Side-chain replacements in a minibinder against an archaeal SCP2 domain-containing protein

The target is an SCP2 domain-containing protein from Archaea.

Target sequence: MSNIKQILEEKVAEFNSRIKDEPKYSGVIEGKERSICISVSNGDNYVSNLKDMQLEEFKESEDTSKDLVVTATSDVLIALINKEMSPIKAYMTGELKVKASLTDMLLLKKLF

Starting binder sequence: SYGDVPEEAIQAALVLFVLGGAKDMKELRRFLRRAARYLAEEKGMDAEAAYSFMDRLADAVERAMEAFERENN

Predicted structure:
Amino acid sequence: MSNIKQILEEKVAEFNSRIKDEPKYSGVIEGKERSICISVSNGDNYVSNLKDMQLEEFKESEDTSKDLVVTATSDVLIALINKEMSPIKAYMTGELKVKASLTDMLLLKKLF
Amino acid sequence: SYGDVPEEAIQAALVLFVLGGAKDMKELRRFLRRAARYLAEEKGMDAEAAYSFMDRLADAVERAMEAFERENN
Repeated sequence: MSNIKQILEEKVAEFNSRIKDEPKYSGVIEGKERSICISVSNGDNYVSNLKDMQLEEFKESEDTSKDLVVTATSDVLIALINKEMSPIKAYMTGELKVKASLTDMLLLKKLF
Repeated sequence: SYGDVPEEAIQAALVLFVLGGAKDMKELRRFLRRAARYLAEEKGMDAEAAYSFMDRLADAVERAMEAFERENN
């Protein structure tokens, strides 16, 4: 069984590398601070912060009240990360839940 | 009025947009109209109500996008 913590660490490194390599992202997130929660519904919750143009390492937390909250089981998260499951299908079936403000959703759209 | 469209519905439509289900507003409107057809034909919702709701939802999303771009340009 894959270690969710290790997978999150790899995604943090990938995200931070992408921001460093692509100046257009600096214009979108410069000066912004956002908290993120990955709520593993059948396990632990993990929290990180985006600030100073970097995403922190995820740490276990019981506080899920964050700016962006993504909720799924560990199996669903792993499948999404490995591109074995469609994010849209997972969202439509309720296997993936996403909560953020309208402003933050629009910000995310600019990043992707 | 945008008061007829719950914020939760706007959020859901934006999530679909972000997850790559639609590349632009035209594709999002097409997706939402297919969802309206499903609700009318498979779930027994009044067809006029289903399509009207999805059109208003798409309009609300478009207005939110335009306002966001105006403030950030």

All structures and binding outcomes here are computed, not measured.

We begin with F68Y, in the binder's third helix, where Phe68 rests against the target's Thr103, Leu106, Leu107 and Lys110. The variant is predicted to perform on par with the starting design, which remains the current lead. Tyr68 keeps these neighbors except Leu107, suggesting that either aromatic ring can cover this patch.

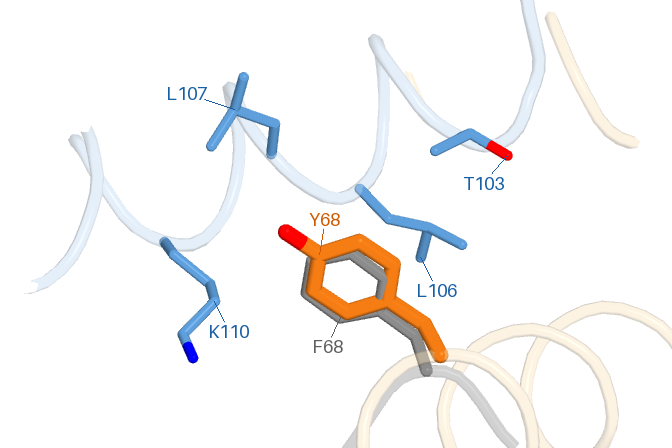
F68Y beside target Thr103, Leu106, Leu107 and Lys110, with the old side chain in gray, the new one in orange and target residues in blue. In every panel, a dashed line is a polar contact in that particular model; only those that persist from model to model count as bonds in the text.

Round two makes the replacement Q11K in the first helix, where Gln11 hydrogen-bonds to the backbone of target Ala100. Its computed binding is judged better than the current lead's, and Q11K is carried forward. Lys11 keeps the hydrogen bond and also lies against target Leu102 and Met105. Elsewhere, binder Leu16 reaches target Ile88 and binder Glu69 forms a salt bridge with target Lys110, while binder Val18 leaves Met105. Lysine probably suits this site because its long hydrocarbon stem can cover nonpolar surface while its tip remains a hydrogen-bond donor.

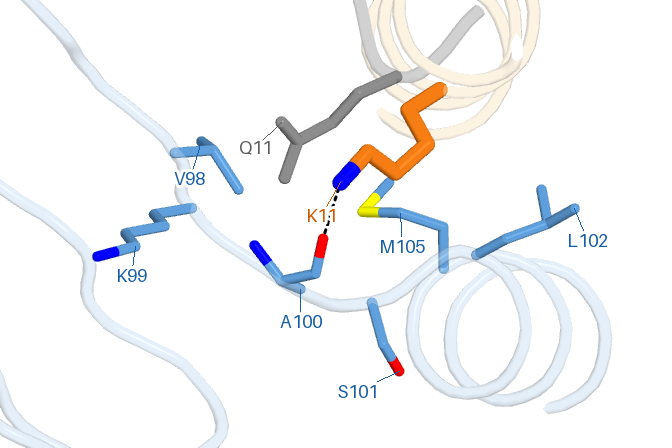
Q11K with target residues including Ala100, Ser101, Leu102 and Met105.

Round three tries F68Y/E69D in the third helix. Phe68 now touches target Leu106, Leu107 and Lys110, and Glu69 pairs with that same lysine. If tested, the variant is expected to come out ahead, so both replacements enter the current lead. Tyr68 and Asp69 keep the same partners. The shorter aspartate may hold the salt bridge with less flexibility, but E69D has not been tried alone, and the credit belongs to the pair.

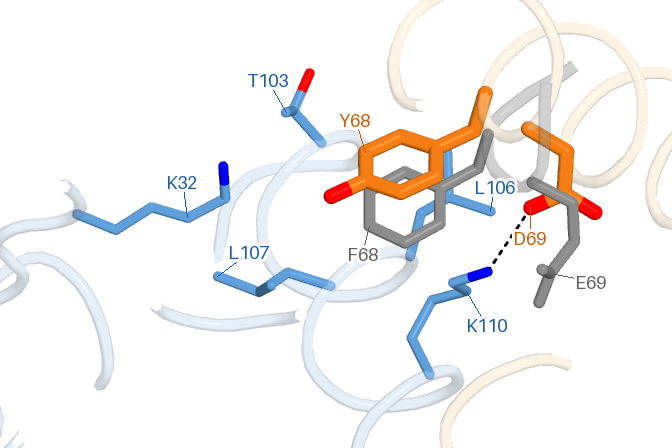
F68Y/E69D with target Lys32, Thr103, Leu106, Leu107 and Lys110.

Round four takes F17V/L19D, in the first helix. Phe17 leans on target Lys109, and Leu19 sits among target Pro87, Ile88, Tyr91 and Leu96. The pair is predicted to make a far looser binder and is dropped. The variant cannot be placed reliably on the target, so its contacts are unknown. Burying a charged aspartate in a nonpolar patch is a plausible cause, though losing the phenylalanine ring may also matter.

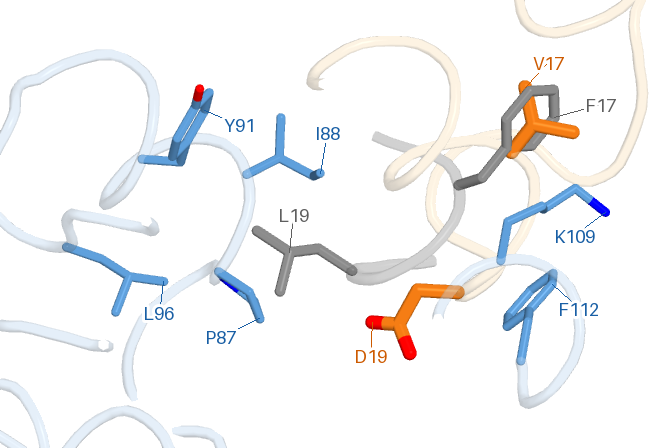
F17V/L19D laid onto the earlier design's pose, with target Pro87, Ile88, Tyr91, Leu96, Lys109 and Phe112.

Round five applies K11Q. In the current lead, Lys11 bonds to the backbone of target Ala100 and runs along Ser101, Leu102 and Met105. The upshot is that modelled binding is much worse, and Lys11 stays. Gln11 retains the hydrogen bond and Leu102 but gives up Ser101 and Met105, while binder Met65 loses target Lys109. Lysine has now outranked glutamine in two backgrounds. Since both make the hydrogen bond, the difference probably lies in reach or charge.

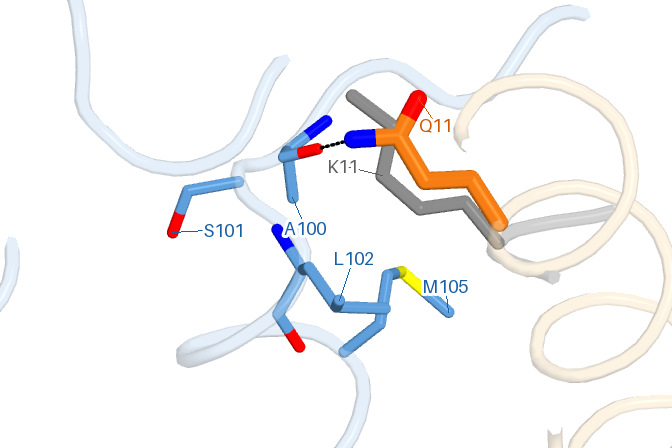
K11Q with target Ala100, Ser101, Leu102 and Met105.

Round six is D69R, at the third-helix aspartate that forms a salt bridge with target Lys110. The variant is predicted to perform worse than the current lead and is set aside. Arg69 finds no lasting partner on the target. Glutamate and aspartate can both pair with the lysine, whereas a positive arginine presumably turns that attraction into repulsion.

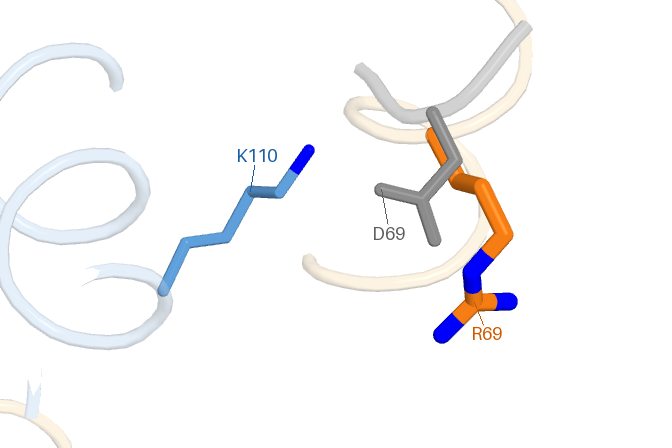
D69R with target Lys110.

Round seven moves next door with Y68L. Tyr68 covers target Leu106, Leu107 and Lys110. Compared with the current lead, the variant's computed binding is judged far worse, so tyrosine is kept. Leu68 touches Leu106 and Lys110 but misses Leu107. That contact also disappears in round one without a penalty, so the likelier explanation is that this patch prefers a broad aromatic face to a smaller, branched side chain.

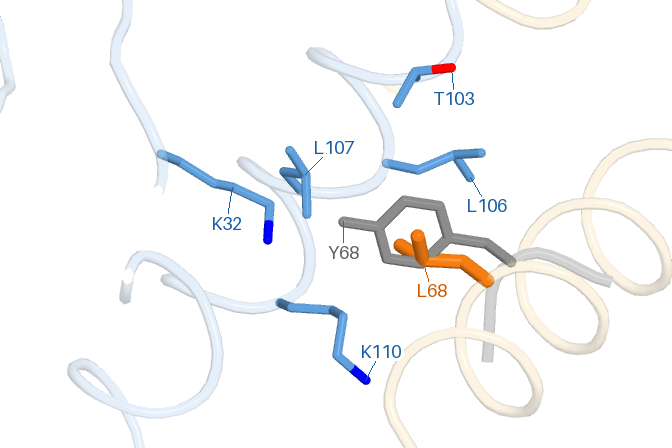
Y68L with target Lys32, Thr103, Leu106, Leu107 and Lys110.

Round eight tries A64M, also in the third helix, where Ala64 touches target Leu106. The variant is expected to come out far behind the current lead and is not kept. Met64 reaches target Leu102 as well as Leu106, and the backbone of binder Ala22 gains a hydrogen bond to target Lys109. Meanwhile, binder Lys11 loses target Met105, and binder Leu19 loses target Ile88. These mixed changes do not explain so large a drop.

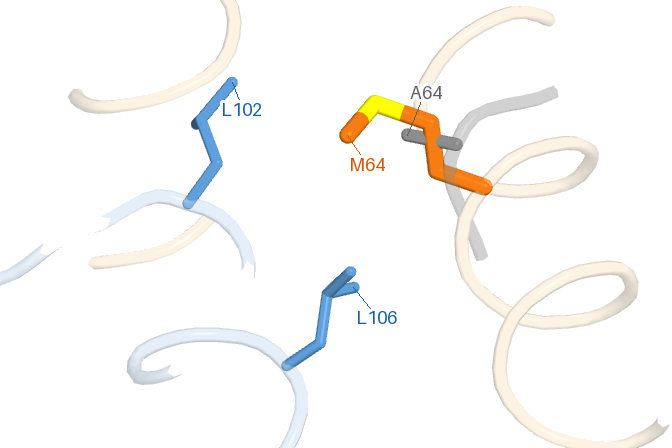
A64M with target Leu102 and Leu106.

Round nine places A22M in the loop after the first helix, where Ala22 has no persistent contact with the target. The replacement is predicted to make a tighter binder and joins the current lead. The backbone of Met22 hydrogen-bonds to target Lys109, and binder Asn72 gains a hydrogen bond to target Lys32. Binder Lys11, Leu19 and Met65 lose target Met105, Ile88 and Lys109, respectively. A backbone bond needs no particular side chain, so methionine may act indirectly, through the way the loop sits.

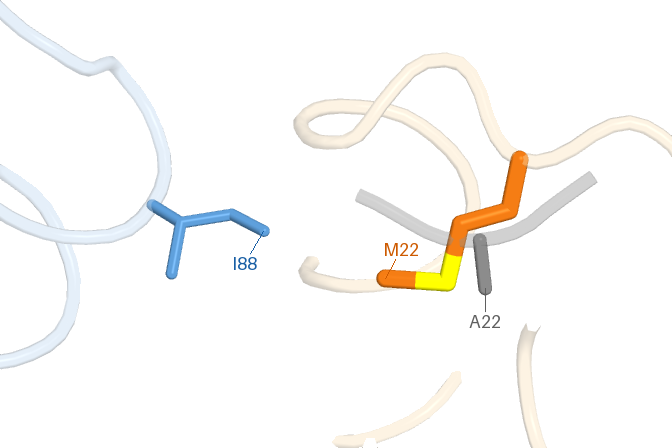
A22M with target Ile88.

Round ten stays in the loop with M22H, replacing the methionine whose backbone bonds to target Lys109. Here the prediction is that the variant binds worse, so Met22 remains. His22 preserves the backbone bond, and binder Val18 gains target Phe112, but binder Leu19 leaves target Leu96 and binder Asn72 releases target Lys32. The backbone bond alone therefore seems insufficient, and the side chain may influence how distant parts of the interface settle.

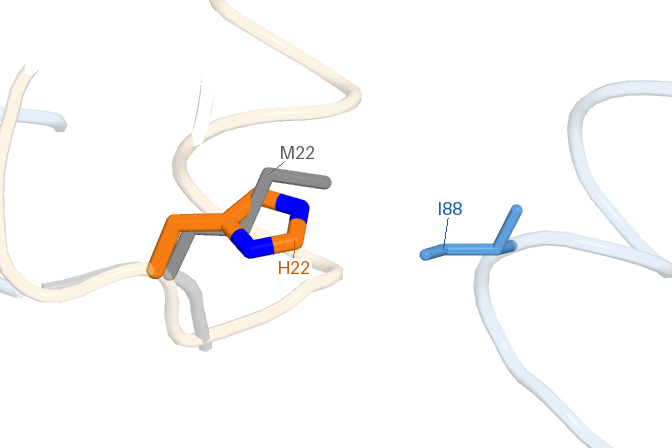
M22H with target Ile88.

Round eleven is V15A, in the first helix, where Val15 contacts target Tyr91, Val98 and Met105. The variant is predicted to perform on par with the current lead, which keeps its valine. Ala15 touches only Tyr91, while binder Lys11 regains Met105. Either that contact compensates, or valine's extra methyl groups contribute little.

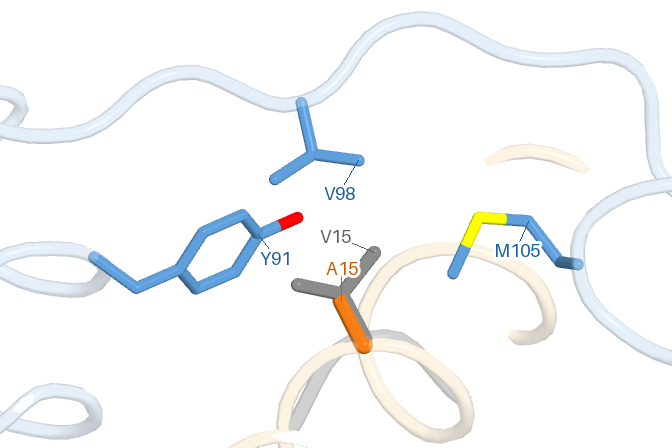
V15A with target Tyr91, Val98 and Met105.

Round twelve combines F17Q/L19Y. Phe17 lies against target Lys109, and Leu19 against target Pro87, Tyr91 and Leu96. Computed binding is judged far worse than the current lead's, and neither replacement is retained. Gln17 still meets Lys109, but Tyr19 loses Tyr91. Binder Val18 trades target Leu108 for Phe112, binder Met22 loses its backbone bond, and Phe31 in the binder's second helix leaves target Ile88, although binder Lys11 and Met65 regain earlier contacts. The larger tyrosine may fit the leucine's site poorly, but its effect cannot be separated from that of F17Q.

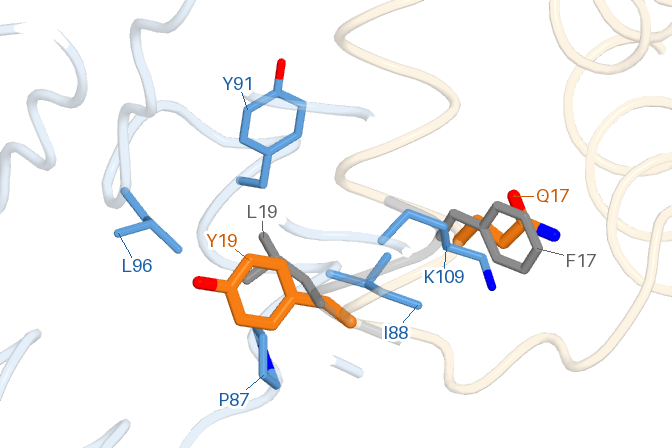
F17Q/L19Y with target Pro87, Ile88, Tyr91, Leu96 and Lys109.

Round thirteen makes L16G in the first helix, where Leu16 contacts target Ile88, Tyr91 and Met92. If tested, this variant is expected to fall far behind the current lead, so leucine stays. The binder shifts on the target, and Gly16 only grazes target Pro87. Binder Ala12 and Val18 gain target Tyr91 and Phe112, respectively, but binder Leu19 loses target Tyr91 and Leu96, and binder Asn72 loses its hydrogen bond. Glycine probably removes a hydrophobic anchor, and its flexibility may also weaken the helix.

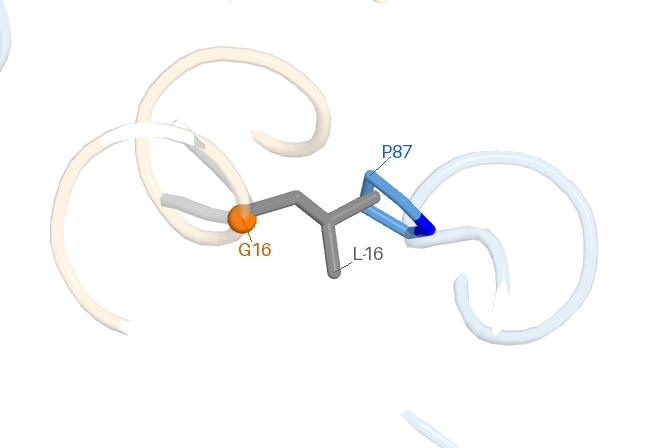
L16G with target Pro87, the old binder laid onto the new pose.

Round fourteen tries M65Y in the third helix, where Met65 touches target Leu106. The replacement is predicted to loosen binding and is left out. Tyr65 keeps that contact, hydrogen-bonds to the backbone of Leu106, and reaches target Lys109 and Lys110. The added contacts do not explain the decline, though a rigid ring may be harder to accommodate than flexible methionine.

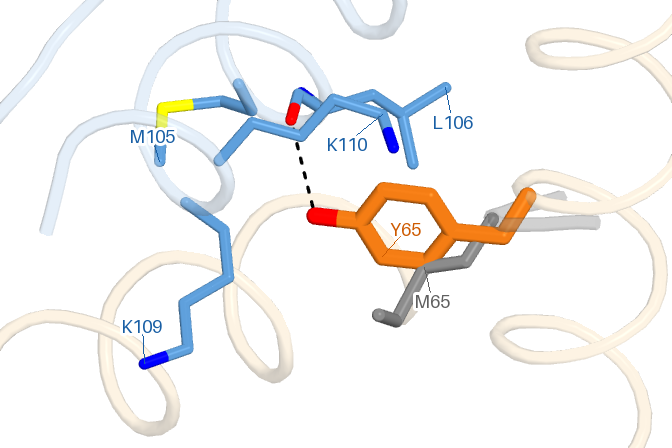
M65Y with target Met105, Leu106, Lys109 and Lys110.

Round fifteen is A64Y, again at the alanine beside target Leu106. What comes out is that modelled binding is about the same, and the current lead keeps Ala64. Tyr64 touches target Leu102 and Leu106, just as methionine does in round eight. Bulk alone is thus an unlikely explanation for that earlier loss, although the binder has since acquired Met22.

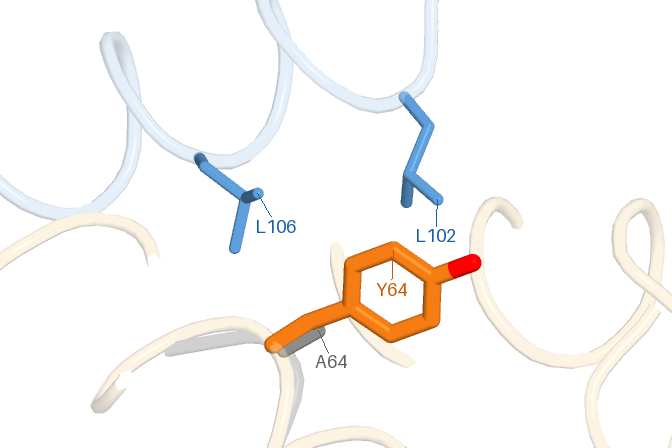
A64Y with target Leu102 and Leu106.

Round sixteen pairs V18I/N72H. Val18, in the first helix, contacts target Leu108 and Lys109, while Asn72, in the third, hydrogen-bonds to target Lys32. The variant is predicted to perform on par with the current lead and is not adopted. Ile18 adds target Phe112, and His72 has no steady partner. A gain and a loss may cancel, or both replacements may matter little.

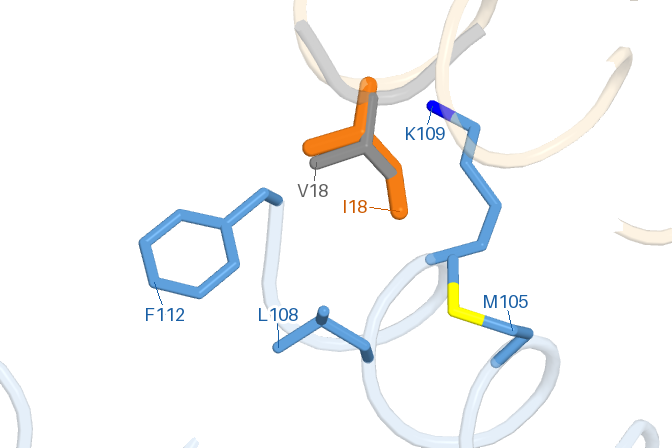
V18I with target Met105, Leu108, Lys109 and Phe112.

The best design overall is the lead from round nine, Q11K/A22M/F68Y/E69D. It is predicted to bind far better than the start, and its interface is modelled with confidence.

Final binder sequence: SYGDVPEEAIKAALVLFVLGGMKDMKELRRFLRRAARYLAEEKGMDAEAAYSFMDRLADAVERAMEAYDRENN

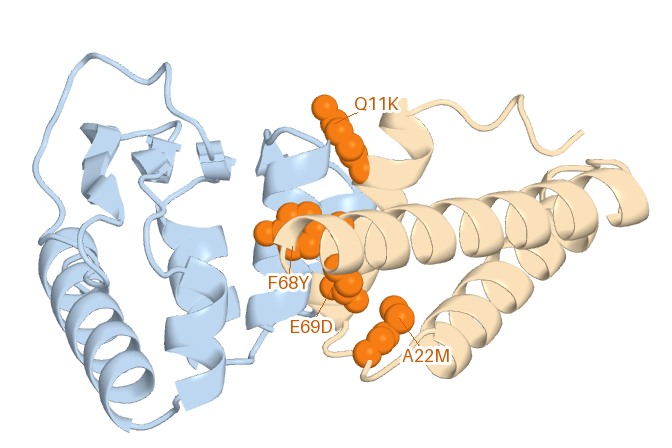
The final complex, with the target in pale blue, the binder in pale orange and side chains that differ from the start as orange spheres.

For this target, the predictions favor a largely hydrophobic interface carried by the binder's first and third helices. In the first, they favor Lys11 beside target Ala100 and Leu102, and Leu16 against target Ile88, Tyr91 and Met92. Binder Phe17 and Leu19, only ever changed together, are best kept as a nonpolar pair. In the following loop, methionine at position 22 outranks alanine and histidine. In the third helix, the preferences are methionine at 65, an aromatic ring at 68 over target Leu106 and Lys110, and an acid at 69 facing that lysine, with Tyr68 and Asp69 the best combination tried.

The predictions tolerate V15A, A64Y and V18I/N72H without rewarding them. They disfavor glutamine at binder position 11, glycine at 16, the tested pairs that put a more polar residue at 19, methionine at 64, tyrosine at 65, leucine at 68 and arginine at 69. A side chain that touches more of this target does not necessarily improve predicted binding.